# Editing a minibinder against a Uma2 family endonuclease

A methionine, with its long, flexible, nonpolar side chain, sits on a strand of the target, a Uma2 family endonuclease from Streptomycetaceae. The binding verdicts below come from computed structures, and none has been measured.

Target: MSVAYQDHSGVWTIEDVLALDDDGKHRFELWGDALVMSPSAGFKHQRASRRLANLLEAAADAFGAPVEVMEAVNVVLPSGLLVPDIAVVDASAAATDPVTCDGEAVWFVVEVVSPSPAGRRIDRKVKPIMYADGAIPAYWRLELEPVPSLVVAEFEDGRYTERVVAEPGRTTLIDKPFPVRVDPAELVRPRL

Starting binder: MKEYDLEELKKYMSEKDAKKFIDIADALDELEKEGKIKITSPAIIILRPGGELEDILYDVEILD

Folding the sequences together gives this model.
């Protein structure tokens, strides 16, 4: 494999960022023309993300939704390149084994919120603006602290409006774009 | 040493900026060892076109 980097003096392109993905140590995103390098998530974050992805896939299969549930894929948006924890994408877009997904093929994305001021600001304020620029139909965020909760927001008039908040300790039905029954407590519970 | 290595960082930014970032991380680590702060998140690194270091996002708790 040839060295992917030389003196980089120009604008970060999607091709440049995809070459960086071979590093395996950071998540790389483009926010406008800025390269953002994020560290790997901790176990609680990864456990919650994996369990939610499994639950979404099972719900999509049971309903017959023509989607694939993808984890950590590159989503191309007018405002850059984002890597959501989960992207639920049109199955036809996934069938050709692409390395990126156009935002137009995405049914919704999920971000698992890192429970820190920066993580909360990014996932509550910054990321929704960028996903809305791509008109992605829904934006879900899974809060981990102080207790787990899942917030479901739908794209409306250029921004996301929160429609459902799933609280821990009981099962909540989220009926769009397909029925999903979730208790956020089950997403974060360690096996011990 | 923390999770940052000069040769790894130089893949994304100039050597000067990589050293500057490591100096900041080391200073924060020293303050934490002295009990003056608690580092509560790893860094998010933001680079301008051309690899110029624009910002570093850390979360810390000040202890007294």
């Amino acid at each position: 494999m040839s060295v992917a980097y030389q003196d980089h003096s120009g604008v970060w392109t999607i091709e440049d960022v995809l070459a960086l993905d071979d590093d395996g140590k950071h998540r790389f995103e483009l926010w406008g023309d800025a390269l953002v390098m994020s560290p790997s998530a901790g176990f609680k974050h990864q456990r919650a993300s994996r369990r939610l992805a499994n639950l979404l896939e099972a719900a999509a299969d049971a309903f017959g939704a023509p989607v694939e549930v993808m984890e950590a894929v590159n989503v191309v948006l007018p405002s850059g390149l984002l890597v959501p924890d989960i992207a639920v994408v049109d199955a036809s877009a996934a069938a050709t084994d692409p390395v990126t997904c156009d935002g137009e093929a995405v049914w919704f994305v999920v971000e698992v919120v890192s429970p820190s001021p920066a993580g909360r600001r990014i996932d509550r304020k910054v990321k929704p603006i960028m996903y809305a620029d791509g008109a992605i139909p829904a934006y879900w965020r899974l809060e981990l602290e102080p207790v787990p909760s899942l917030v479901v927001a739908e794209f409306e008039d250029g921004r996301y409006t929160e429609r459902v908040v799933a609280e821990p300790g009981r099962t909540t039905l989220i009926d769009k774009p397909f029925p999903v029954r979730v208790d956020p407590a089950e997403l974060v519970r360690p096996r011990l | 040493m923390k999770e940052y290595d000069l040769e790894e960082l130089k893949k994304y930014m100039s050597e000067k900026d990589a050293k500057k970032f490591i100096d900041i991380a080391d200073a924060l680590d020293e303050l934490e060892k002295e009990g003056k702060i608690k580092i509560t998140s790893p860094a998010i690194i933001i680079l301008r076109p051309g690899g110029e270091l624009e910002d570093i996002l850390y979360d810390v708790e000040i202890l007294d």

Each step edits the 64-residue binder and is compared with the reference, the best design so far. The first reference is the starting binder, which has no reliable modelled placement on the target.

## Step 1: L47Y

L47, on the binder's second strand, has no assignable contacts yet. What does a larger, aromatic tyrosine do here?

Result: The edit is predicted to impair binding and is dropped. The placement stays uncertain, so contacts offer no explanation.

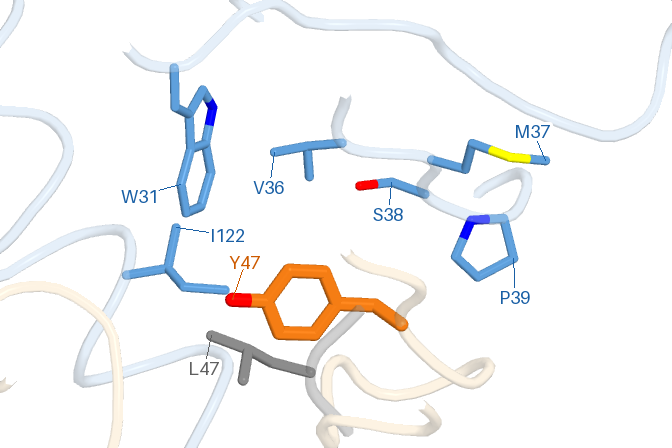
L47Y near target W31, V36 and M37, with the old binder laid onto the new pose, the old side chain gray, the new one orange and target residues blue. Throughout, dashed lines are the polar contacts of just the one model drawn; the text goes by what most predictions agree on, which may be fewer bonds.

## Step 2: I46A

I46 lies on the same strand, its partners also unknown. What happens when it shrinks to alanine?

Result: Predicted binding is about the same, and I46 stays. With neither version reliably docked, this says little about its role.

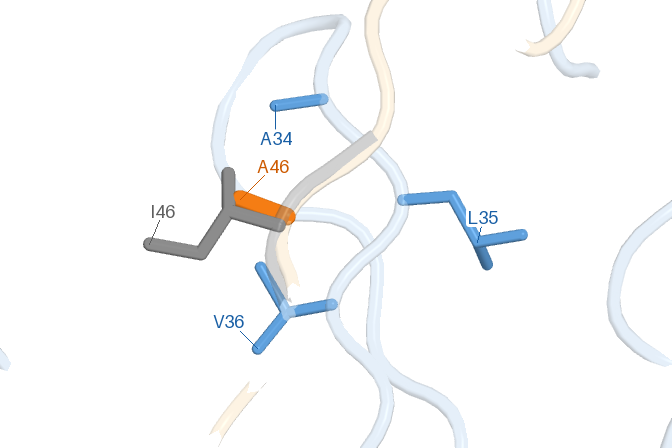
I46A beside target A34, L35 and V36.

## Step 3: D59N

D59, on the third strand, has no established partner. How does the binder fare with a neutral amide of similar shape?

Result: Removing the charge leaves predicted binding essentially unchanged and the placement unresolved. D59 is retained.

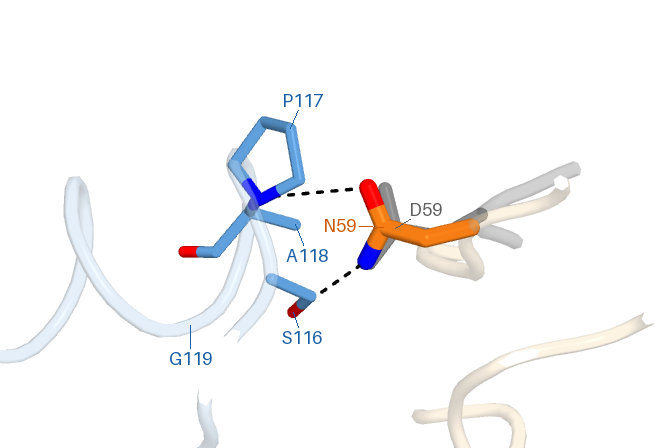
D59N with target S116, P117, A118 and G119.

## Step 4: R48Y

R48 is a loop residue just past the second strand, with no known contacts. What comes of trading its flexible, charged side chain for a ring?

Result: Tyrosine is predicted to destabilize the complex, so R48 remains. There is no dependable pose to show why.

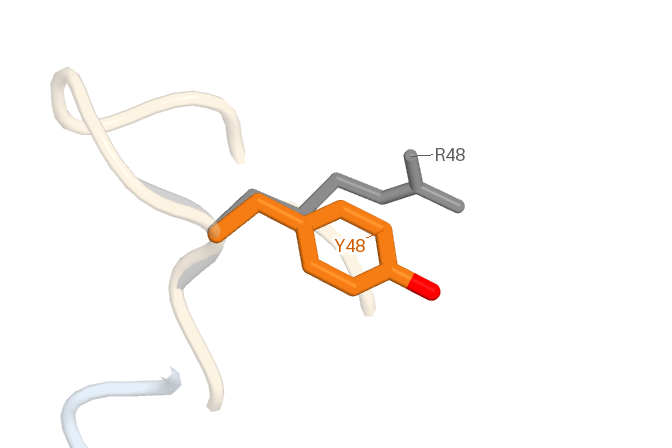
R48Y, with no target residue close enough to be drawn.

## Step 5: I44T and I45K

Neither of these second-strand isoleucines has a defined partner yet. What if both become polar?

Result: Together the edits are predicted to impair binding, and both are discarded. The binder still has no clear placement. Losing nonpolar surface may be the cost, though neither edit can be singled out.

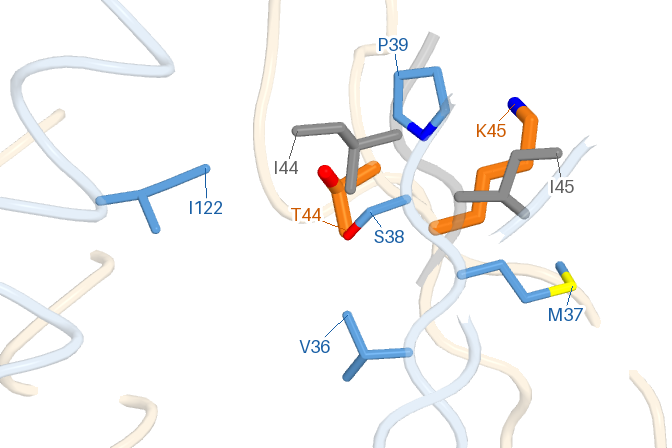
I44T and I45K near target V36, M37, S38 and P39.

## Step 6: L47S

The contacts of L47 are still undefined. How does a small, polar serine compare?

Result: Serine is predicted to destabilize the complex, again without a reliable pose, and L47 stays. Since both a larger and a smaller replacement do worse, the position may favor leucine's size and nonpolar character.

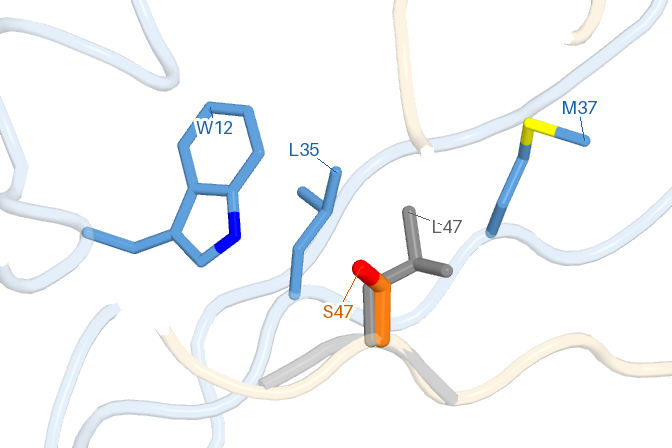
L47S with target W12, L35 and M37.

## Step 7: S14T and E54K

S14 is in a loop and E54 on the third strand, both without known partners. What follows from adding a methyl group to one and reversing the other's charge?

Result: The pair is predicted to improve binding and joins the reference, which now docks in a credible pose. T14 grazes target Y5, while K54 makes no lasting contact. Such sparse contacts explain little, and the credit cannot be divided.

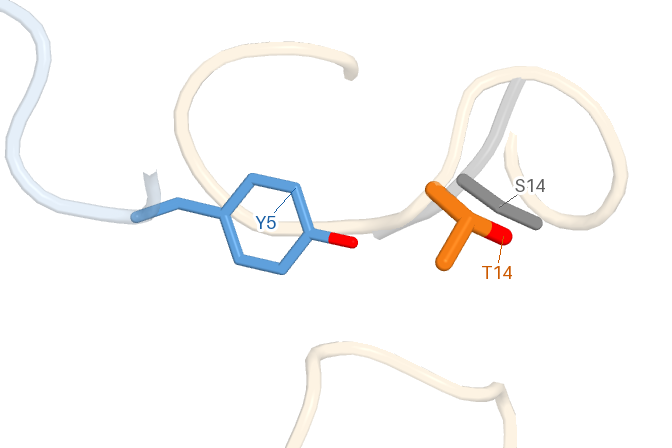
S14T beside target Y5.

## Step 8: L6F

L6, in the first helix, has no persistent contact with the target. What does phenylalanine do in its place?

Result: It is predicted to stabilize the complex and is carried forward. F6 has no persistent target contact either, so the benefit may come from packing within the binder.

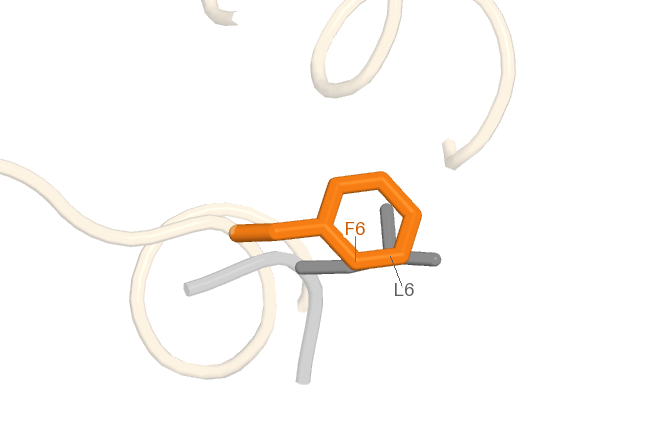
L6F, with no target residue near enough to be drawn.

## Step 9: A43V

A43, in the loop before the second strand, brushes target M37 and P39. What is the effect of a branched valine?

Result: A43V is predicted to improve binding and enters the reference. V43 touches the same residues just as lightly, but binder I44 now packs against target S38, and binder E8 is no longer close to the like-charged target D23. Valine favors an extended backbone and may help seat the adjoining strand.

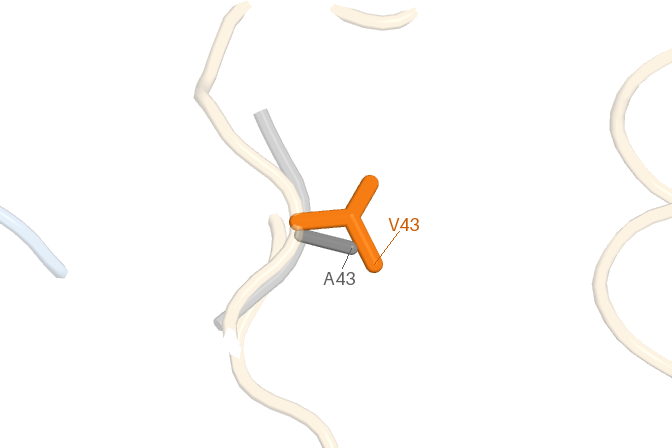
A43V, with no target residue within drawing range.

## Step 10: D55E

D55, on the third strand, holds no regular target contact. What does lengthening it by one carbon do?

Result: Predicted stability hardly moves, and D55 stays. E55 just reaches target R121, apparently too loosely for the opposite charges to matter.

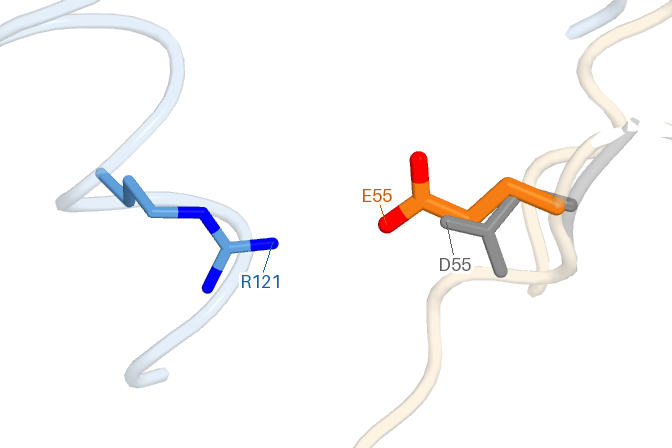
D55E near target R121.

## Step 11: A27K and L47Y

A27, in the second helix, makes no sustained target contact. L47 now packs against target L35 and shares a backbone hydrogen bond with it. How do lysine and tyrosine fare at these positions?

Result: The combination is predicted to impair binding severely and is rejected. The binder loses its defined placement. Tyrosine may disrupt the pairing with target L35, consistent with step 1, but A27K could also contribute.

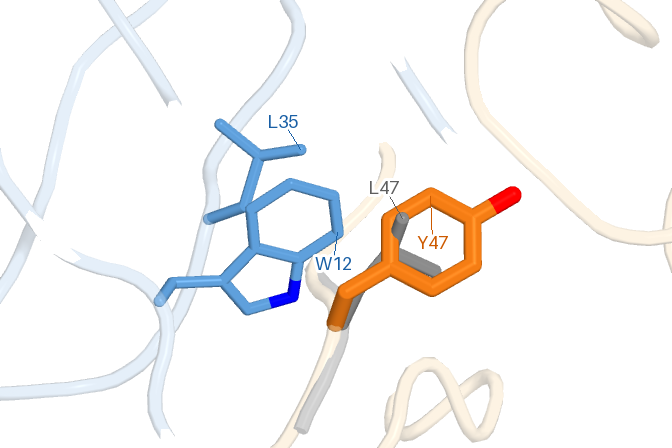
L47Y with target W12 and L35.

## Step 12: T40I and L57I

Loop residue T40 skims target S116, and third-strand L57 skims target I122. What happens with isoleucine at both?

Result: The two edits are predicted to stabilize the complex and are both kept. I40 still skims target S116, I57 lightly touches target A118 and R121, and binder E8 returns close to target D23. These contacts do not account for the gain, which may reflect a better-supported binder fold.

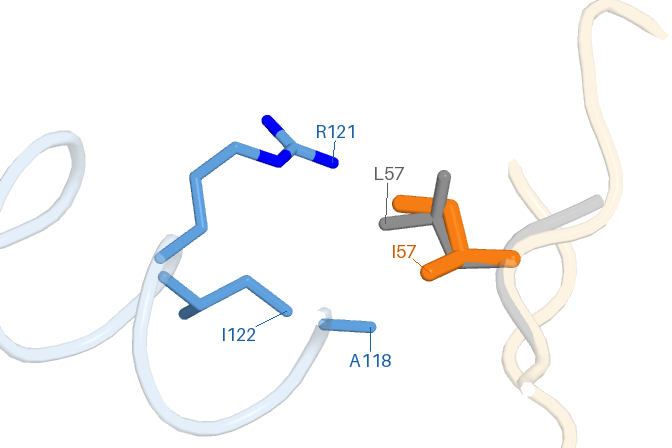
L57I among target A118, R121 and I122.

## Step 13: K10L and F21Y

K10, in the first helix, lightly touches target Y5, while F21, in the second, has no consistent target partner. What comes of removing the first one's charge and giving the second a hydroxyl?

Result: This pair is predicted to impair binding, so the reference stands. L10 grazes target Y5 and Q6, and Y21 gains no partner. Binder E8 moves away from target D23, but binder L9 and I44 lose their packing on target M37 and S38, respectively. That lost packing may outweigh the relieved repulsion, and either edit could be responsible.

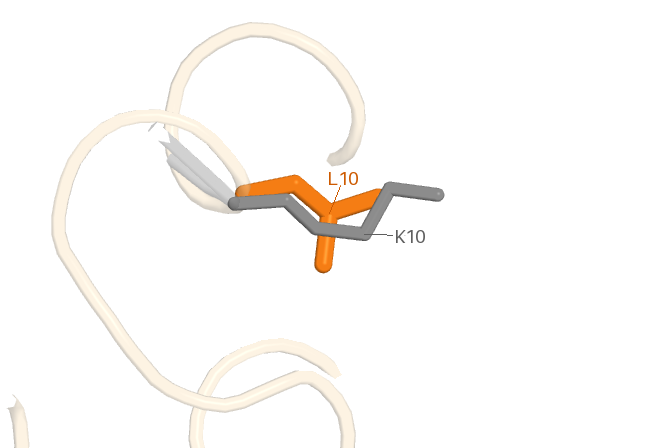
K10L, with no target residue close enough to be shown.

## Step 14: I24V and P42D

I24, in the second helix, has no stable target contact, whereas loop residue P42 rests against target P39 and S114. How does the binder respond to a smaller valine and a charged aspartate?

Result: The edits are predicted to destabilize the complex greatly, and neither is kept. V24 still lacks a partner, and D42 packs only on target P39. Binder P49 gains packing on target W12, but binder I44 no longer packs on target S38, nor binder D59 on target A118. Proline's rigid ring may hold this loop in place, although I24V could instead weaken the fold.

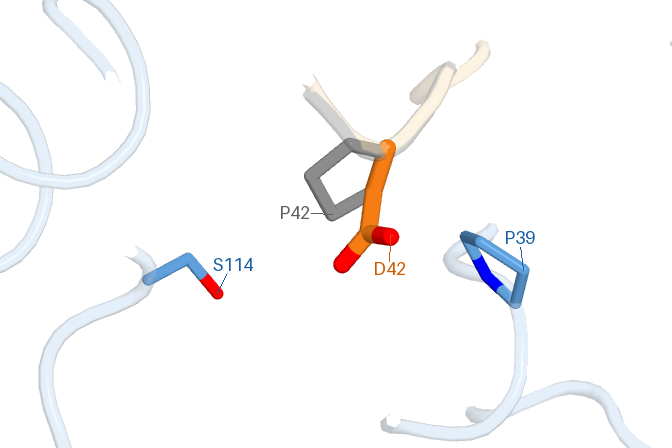
P42D beside target P39 and S114.

## Step 15: E8D and R48G

E8, in the first helix, lies near the like-charged target D23, and R48 hydrogen-bonds to target W12 through its backbone. What if E8 is shortened and R48 loses its side chain?

Result: The net effect on predicted binding is negligible, and the reference is unchanged. D8 forms a salt bridge with target K25, and G48 keeps the backbone bond, which needs no side chain. Binder I44 and P49 lose their packing on target S38 and D33, respectively, perhaps cancelling the electrostatic gain.

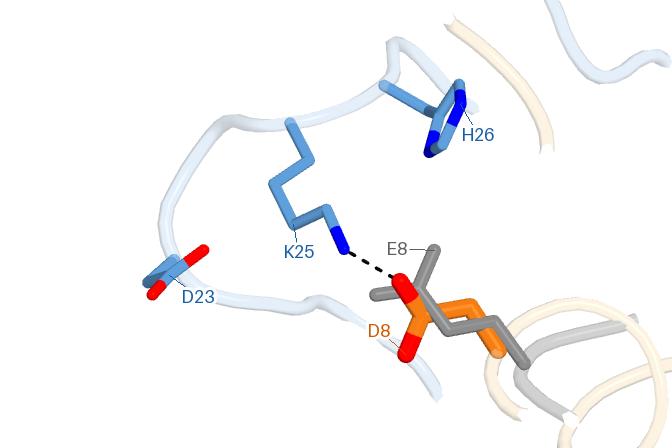
E8D with target D23, K25 and H26.

## The resulting design

The best design is the reference from step 12, carrying L6F, S14T, T40I, A43V, E54K and L57I. It is predicted to bind far better than the start, with a confidently modelled interface.

Final binder: MKEYDFEELKKYMTEKDAKKFIDIADALDELEKEGKIKIISPVIIILRPGGELKDIIYDVEILD

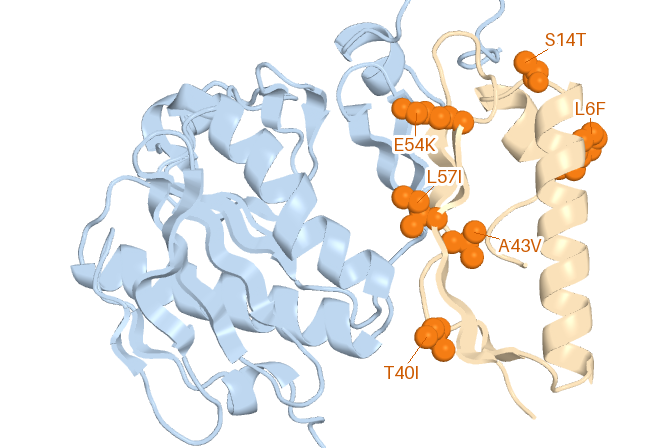
The whole final complex, with the target pale blue, the binder pale orange and the side chains that differ from the start as orange spheres.

## What does this target want from a binder?

The predictions favor a nonpolar strand paired with the target's own. Binder I45 and L47 form backbone hydrogen bonds and side-chain packing with target M37 and L35, respectively, while I44 rests on target S38 and I46 on target V36. Binder P42 covers target P39 and S114.

Binder Y4, L9 and Y12 add aromatic and nonpolar packing around target M37, and both tyrosines hydrogen-bond to the target's backbone. At the edges, binder K11 forms a salt bridge with target D21, and binder D59 hydrogen-bonds to target S116 and A118. Of these five positions only 59 was edited, with little effect in an unplaced binder, so their roles are read from the model.

The predictions also favor valine at binder position 43 and phenylalanine at 6, along with the pairs T14 with K54 and I40 with I57, though none makes more than light target contact. They argue against tyrosine or serine at 47, tyrosine at 48, and making both 44 and 45 polar. P42D with I24V, and K10L with F21Y, are likewise best avoided, as both pairs cost packing across the modelled interface.